# Designing a minibinder against a nucleoside 2-deoxyribosyltransferase domain

A tyrosine sits at the heart of our site, on a helical surface lined with leucines and valines. It belongs to our target, a nucleoside 2-deoxyribosyltransferase domain-containing protein from Streptomycetaceae.

Here is the target: MNLRYVEAPQPYERDGRPAVFLAGATVGCPDWQSDAVDLLATAGFDGTVLNPRPSRNPTTDPYLAWQPFGWQDRNIRRTDVVLFWNPIGHVRVHDCYEAGLFAPYGGTVVVGCDPADPVQRANRVLLASLMPWLPVAETLADTVAAALAALATPAHAHR

And here is the starting binder, with three helices and 77 residues: MQELMDEIEEKIKSLDEDEAYKYLYSRKDEIKEKMSELLKENGVENSEEIEEVIEDWFFSFVVFFYRLHKLNKEKNQ

Folding the sequences together gives this model.
Amino acid sequence: MNLRYVEAPQPYERDGRPAVFLAGATVGCPDWQSDAVDLLATAGFDGTVLNPRPSRNPTTDPYLAWQPFGWQDRNIRRTDVVLFWNPIGHVRVHDCYEAGLFAPYGGTVVVGCDPADPVQRANRVLLASLMPWLPVAETLADTVAAALAALATPAHAHR
Amino acid sequence: MQELMDEIEEKIKSLDEDEAYKYLYSRKDEIKEKMSELLKENGVENSEEIEEVIEDWFFSFVVFFYRLHKLNKEKNQ
């Protein structure tokens, strides 16, 4: 069990192992990114998890808050799976739709939406229409499981 | 909805960035109406909060197509 954890703004270069990017809400929502890392570690994930969300001591400088966007844009292209989780209280899902752009670069997207939030029901309907090939999981644990399943599936995108 | 998105994607391939942006915004009302119809058909009634969701999804299309243009330029270098 050899999980490598990389958190923005730490530099990242690929090391030949699979990489998962934790995309989605970082403000005004539970720290689901930490839960996702724990789930990956418990599952024995042997690879890198990239977290764009500031850790336990985040900066309060609003201009430094822009650094994660550059870091995210640069590093999301270097991952094998982009995991989107949409927790309670989060309205915006634009990042998971936009991450579908990285499918031409060989990336795979997995998506989950917390069904306890009525706004997430609307997001699920729109995702189902826009990306009908993309299953939408209902729990973070199932979303993590989908990411691991995607990494186990040979696809031309991983070549 | 997918047919609408496929049509837009195909069209913007032939446009420069400014023309693609204008084209996408020229279809803003159509895109938002399509989203509203889908939500209503699935039991999601309109509200102030749902209208914000629809507006945010439209801005997601704008960012999506902007990034698509950027990625295509990078591929063609």
């Amino acid at each position: 069990m050899n999980l490598r954890y990389v958190e923005a703004p730490q530099p990242y270069e690929r090391d030949g192992r699979p990489a998962v990017f934790l995309a989605g809400a970082t403000v005004g929502c539970p720290d689901w990114q930490s839960d996702a890392v724990d789930l990956l570690a418990t599952a024995g994930f042997d690879g890198t998890v990239l977290n764009p969300r500031p850790s336990r001591n985040p900066t309060t400088d609003p201009y430094l808050a822009w650094q994660p966007f550059g870091w995210q844009d640069r590093n999301i292209r270097r991952t094998d799976v982009v995991l989107f989780w949409n927790p309670i209280g989060h309205v915006r899902v634009h990042d998971c739709y936009e991450a579908g752009l990285f499918a031409p670069y060989g990336g795979t997207v997995v998506v989950g939406c917390d069904p306890a939030d009525p706004v997430q029901r609307a997001n699920r309907v729109l995702l189902a229409s826009l990306m009908p090939w993309l299953p939408v999981a209902e729990t973070l644990a199932d979303t993590v499981a989908a990411a691991l399943a995607a990494l186990a599936t040979p696809a031309h995108a991983h070549r | 909805m997918q047919e609408l998105m496929d049509e837009i994607e195909e069209k913007i391939k032939s446009l420069d960035e400014d023309e693609a942006y204008k084209y996408l915004y020229s279809r803003k009302d159509e895109i938002k109406e399509k989203m509203s119809e889908l939500l209503k058909e699935n039991g999601v009634e309109n509200s102030e909060e749902i209208e914000e969701v629809i507006e945010d999804w439209f801005f997601s299309f704008v960012v999506f197509f902007y990034r698509l243009h950027k990625l295509n330029k990078e591929k063609n270098q």

Every structure and binding effect we discuss is computed, not measured. Each trial mutates the best design so far, which we call the template. Below, residues numbered up to 75 are the binder's; higher numbers, including that tyrosine, Y97, are the target's.

## Helix 2 and the target's L126

Trial 1 is L39->Y + L68->Y. L39, in helix 2, rests against target A122, V125 and L126; L68, in helix 3, meets L101. The pair is predicted to weaken binding. Y39 hydrogen-bonds to N123 but leaves V125, Y68 moves to A103 and W133, and the pose shifts, perhaps to accommodate the rings.

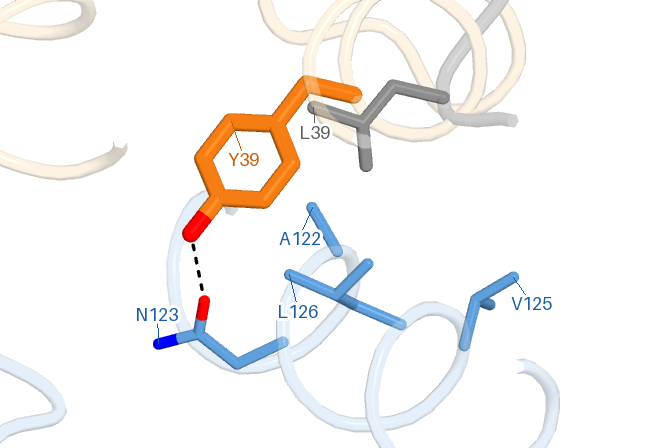
L39->Y beside target A122, N123, V125 and L126, with the old side chain gray, the new one orange and target residues blue. In every panel, a dashed line is a polar contact in that particular model; the text goes by what most predictions agree on, which may be fewer bonds.

Trial 2, L39->D + F61->H, replaces the same leucine and a helix 3 phenylalanine touching Y97 and L130. It ranks far worse. No reliable pose emerges, plausibly because polar groups suit these greasy surfaces poorly.

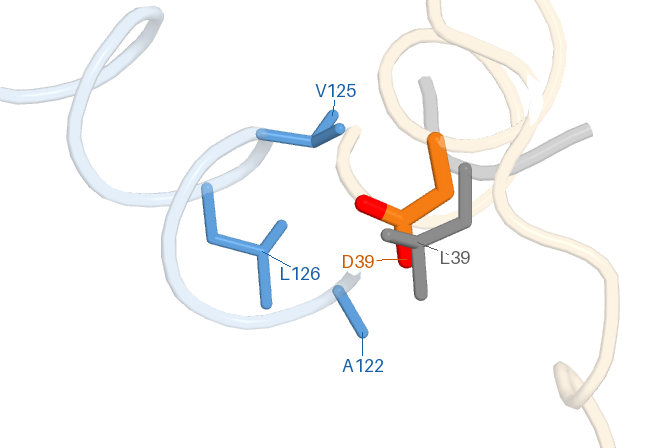
L39->D, laid onto the template's pose, near target A122, V125 and L126.

## Along helix 3

Trial 3 is Q2->V + F64->L + E74->N. Q2, in helix 1, grazes the target around L130; F64 lies against Y97 and L101; E74 forms a salt bridge with R77. The change is predicted to be neutral. None of the replacements keeps a steady contact, so the old contacts seem dispensable here.

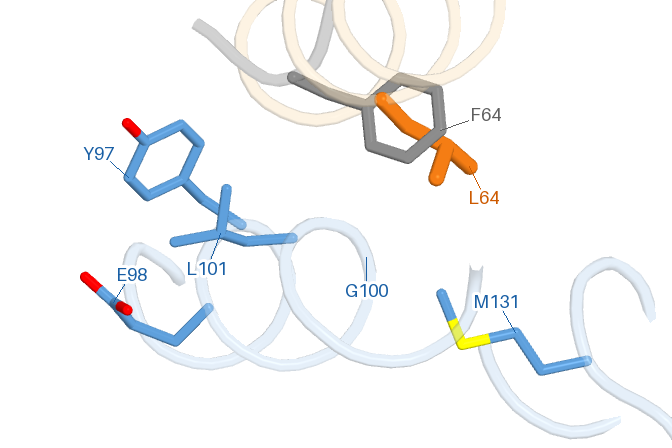
F64->L with target Y97, E98 and L101.

In trial 4, E49->Y + F64->N, we replace a glutamate touching V119, along with that same phenylalanine. The ranking hardly moves. The pose shifts, Y49 brushes V91, N64 meets P104, and R67 loses its salt bridge to E98. Rearranged contacts may offset the losses.

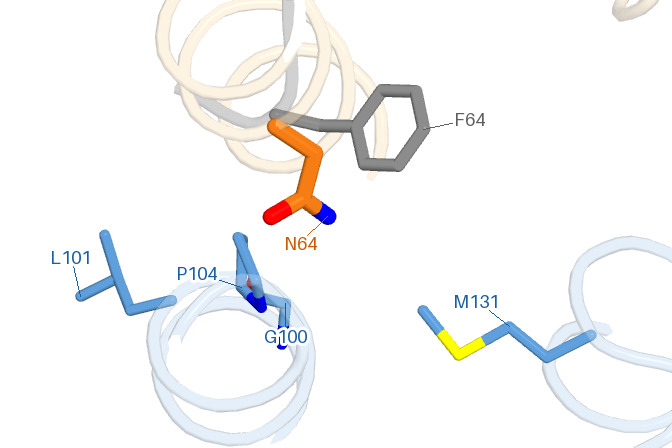
F64->N near target L101 and P104, with the old binder laid onto the new pose.

## Position 67 and the central groove

Trial 5 is M1->G + M35->L + R67->L. M1 touches L130, M35 in helix 2 touches L126, and R67 contacts L101 while pairing with E98. This is predicted to strengthen binding, and becomes the template. G1 lets go, L35 keeps L126, and L67 keeps L101 without the salt bridge. L38 gains L126 and L130, so better nonpolar packing may be responsible, though no single mutation can claim it.

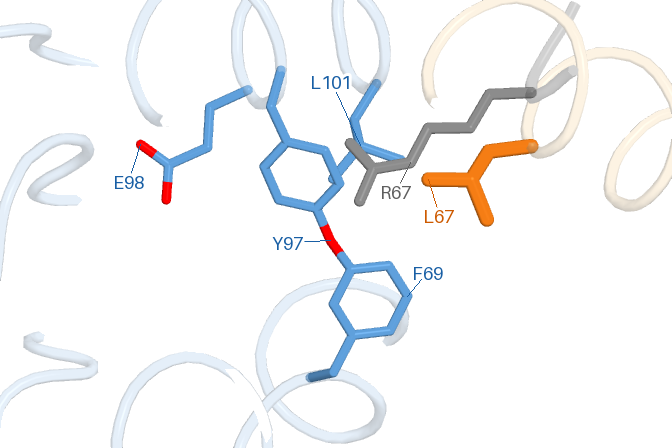
R67->L with target Y97, E98 and L101.

Trial 6, L39->F + L67->E + L68->M, changes the leucine over A122, V125 and L126, plus those touching L101 and P104. It is strongly disfavored by the calculation. F39 and E67 keep their partners and M68 only skims P104, but the pose shifts and L38 loses L126, S129 and L130. The larger ring may be displacing helix 2.

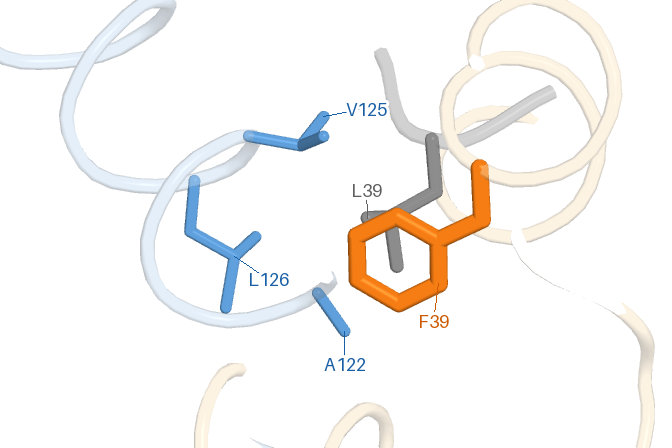
L39->F against target A122, V125 and L126.

Trial 7 is W57->H + S60->L, both in helix 3. W57 contacts L126, L127 and L130 and hydrogen-bonds to N123; S60 grazes Y97. The variant comes out behind in the prediction. H57 retains the hydrogen bond but loses L130, while L60 reaches M131. Histidine may be too polar for this groove.

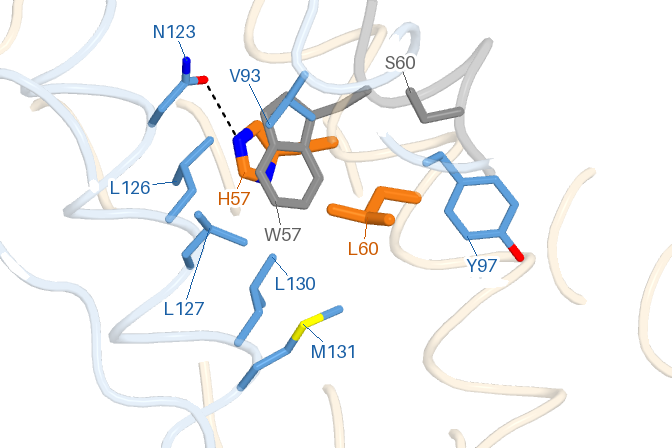
W57->H + S60->L among target Y97, N123, L126, L130 and M131.

For trial 8 we have L38->N + N42->V + L67->Y. In helix 2, L38 covers L126, S129 and L130, and N42 meets V125; L67 touches L101. Binding is predicted to weaken greatly. With no trustworthy pose, we can only suspect the loss of nonpolar cover at 38.

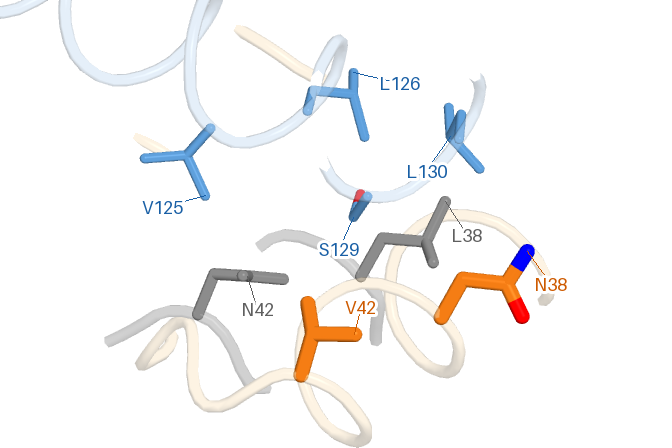
L38->N + N42->V near target V125, L126, S129 and L130.

## The target's Y105 and R92 loops

Trial 9 is L67->D + L71->M + K75->R. L67 meets L101, L71 meets Y105, and K75 has no lasting partner. The combination ranks better, so we carry it forward. D67 contacts Y105 and makes a backbone hydrogen bond with it, M71 spans P104 and Y105, and R75 stays free. A closer fit to this loop is a plausible reason.

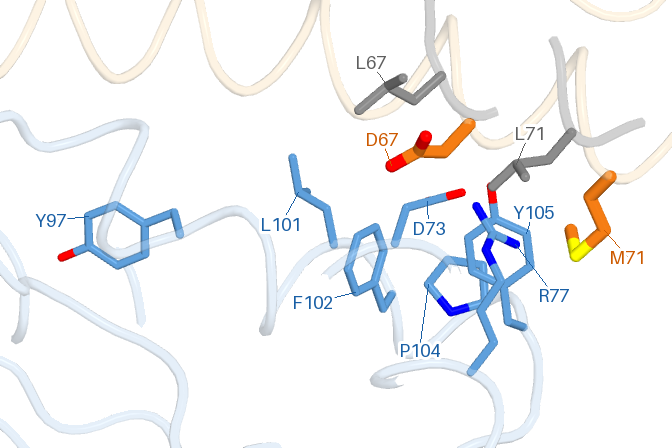
L67->D + L71->M with target L101, P104 and Y105.

Trial 10, D56->S + F59->H, moves to the middle of helix 3. D56 forms a salt bridge with R92, touches V93 and hydrogen-bonds to its backbone; F59 leans on H94. The calculation has no real preference. S56 merely touches V93 and H59 disengages. Perhaps water competes for these interactions, making them cheap to lose.

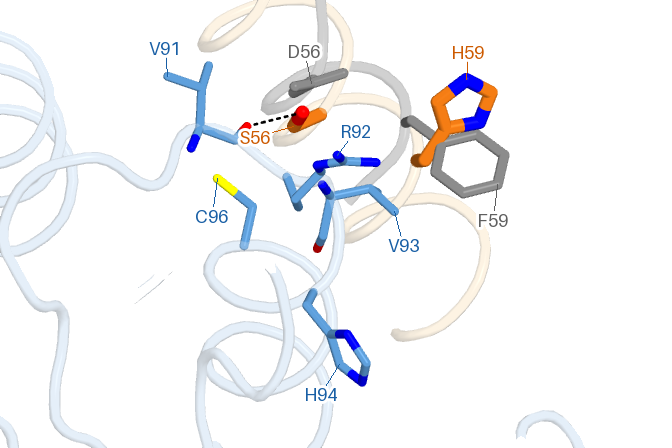
D56->S + F59->H beside target R92, V93 and H94.

## Around the target's Y97

Trial 11 is G1->M + S60->V + F64->L. G1 skims L130, S60 touches Y97, and F64 now touches P104. The set is predicted to be deleterious. M1 regains L130, but V60 moves to F102, L64 disengages, and L38 loses L130. As in trial 7, a larger nonpolar residue at 60 may fit poorly.

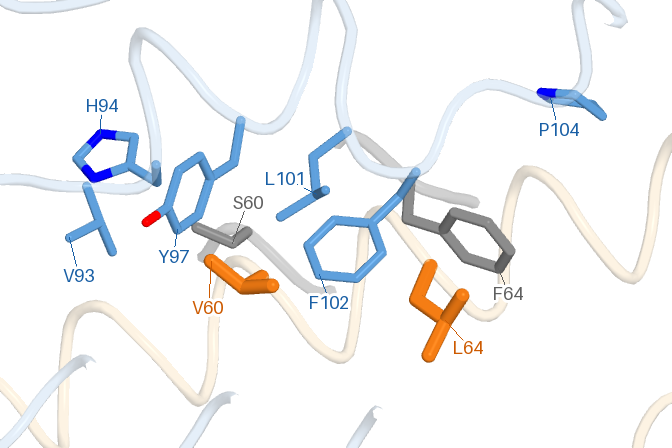
S60->V + F64->L among target Y97, L101, F102 and P104.

Trial 12 combines M5->I + W57->N + F64->L. M5, in helix 1, grazes L130, and F64 meets P104. W57 spans V93, Y97, L126, L127 and L130, with its hydrogen bond to N123. The result ranks worse. I5 contacts L130, and L64 finds Y97 and L101, but N57 keeps only L126 and the hydrogen bond. Again, polarity in the groove is a likely cost.

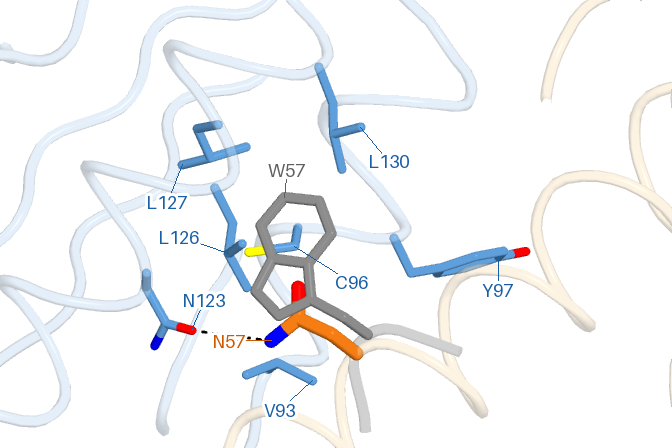
W57->N with target Y97, N123, L126 and L130.

Trial 13, W57->I + D67->F, replaces that same tryptophan and the aspartate engaging Y105. It comes out ahead in the prediction and becomes the template. I57 contacts Y97 and L126, F67 meets F102, and elsewhere M5 gains L101 and L35 gains L130. Position 57 apparently needs nonpolar character more than size or a hydrogen bond, although either mutation could drive the gain.

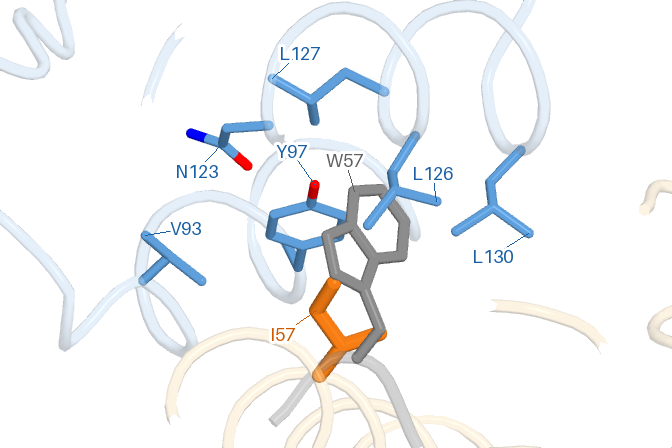
W57->I with target Y97, N123, L126 and L130.

## The target's E98 and V119

Trial 14 is L35->M + V63->E + F64->L. L35 covers L126 and L130, V63 touches E98, and F64 lies against L101, F102 and Y105. The calculation disfavors it. M35 and L64 keep those partners, but E63 puts a negative charge beside E98, suggesting repulsion.

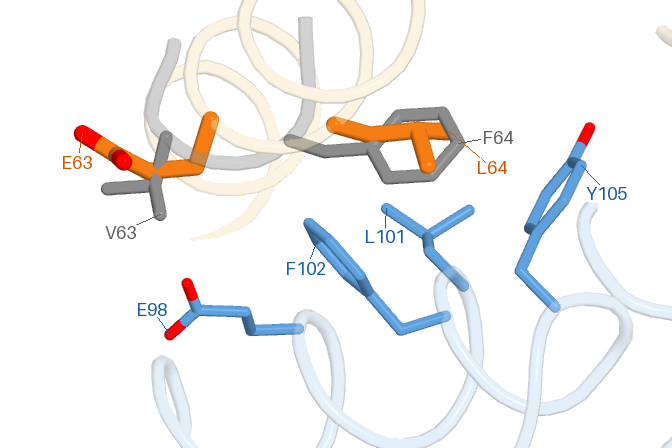
V63->E + F64->L with target E98, L101, F102 and Y105.

Trial 15, L35->W + E49->F + V63->R, revisits the same leucine and valine, plus the glutamate touching V91 and V119. This is predicted to be highly deleterious. R63 forms a salt bridge with E98, W35 keeps both partners, and F49 keeps V119. Yet the pose shifts and L38 loses L126 and S129, possibly through crowding by the tryptophan.

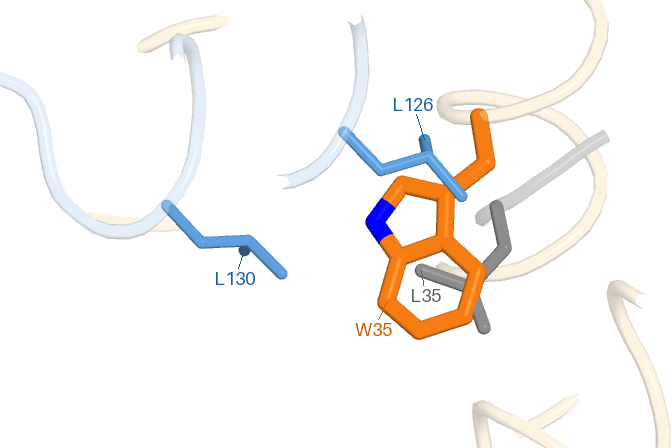
L35->W against target L126 and L130.

Trial 16 is E49->A + L68->M, changing that glutamate and a leucine now touching Y105. It ranks about the same, so the template stays. A49 only brushes V91 and V119, while M68 keeps Y105. Both positions look tolerant of these changes.

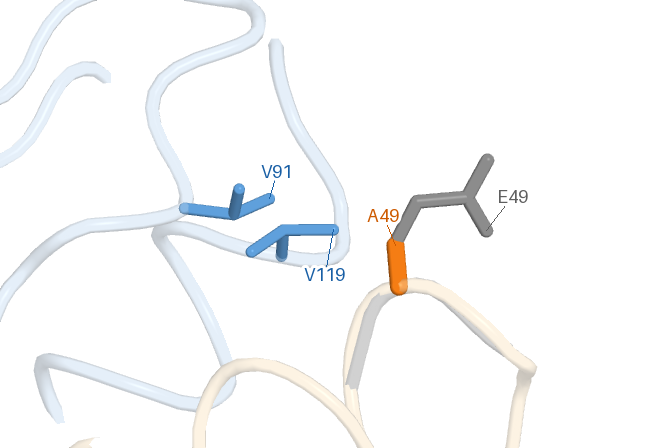
E49->A beside target V91 and V119.

## What this target wants

The best design comes from trial 13. It ranks far better than the start, has a confidently predicted interface, and carries M1->G + M35->L + W57->I + R67->F + L71->M + K75->R.

Its sequence is: GQELMDEIEEKIKSLDEDEAYKYLYSRKDEIKEKLSELLKENGVENSEEIEEVIEDIFFSFVVFFYFLHKMNKERNQ

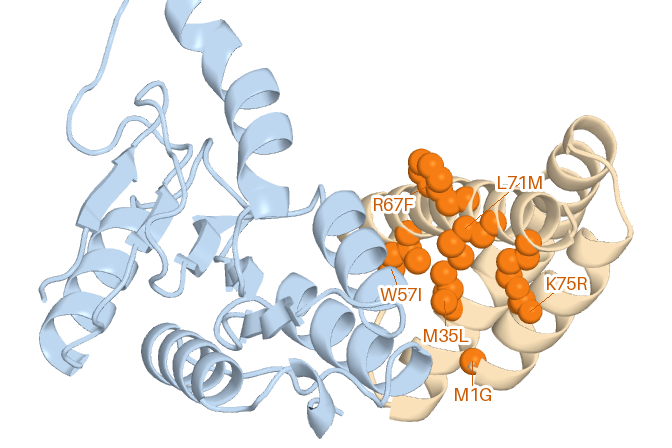
The final complex, with the target pale blue, the binder pale orange and side chains that differ from the start as orange spheres.

The predictions favor a continuous nonpolar face, though mutations always came in groups, so each preference is an inference. On helix 2, they favor leucines at 35, 38 and 39, covering the target's A122, V125, L126 and L130. On helix 3, they favor a nonpolar residue at 57 against Y97 and L126, phenylalanine at 61, a small serine at 60 and an uncharged valine at 63. F64, F67, L68 and M71 cover L101, F102 and Y105, although 67 shows no simple rule and 64 sometimes tolerates replacement.

Salt bridges to R77, R92 and E98 appear optional. The calculations argue against bulky rings at 35 or 39, polar residues at 38, 39, 57 or 61, and either charge at 63.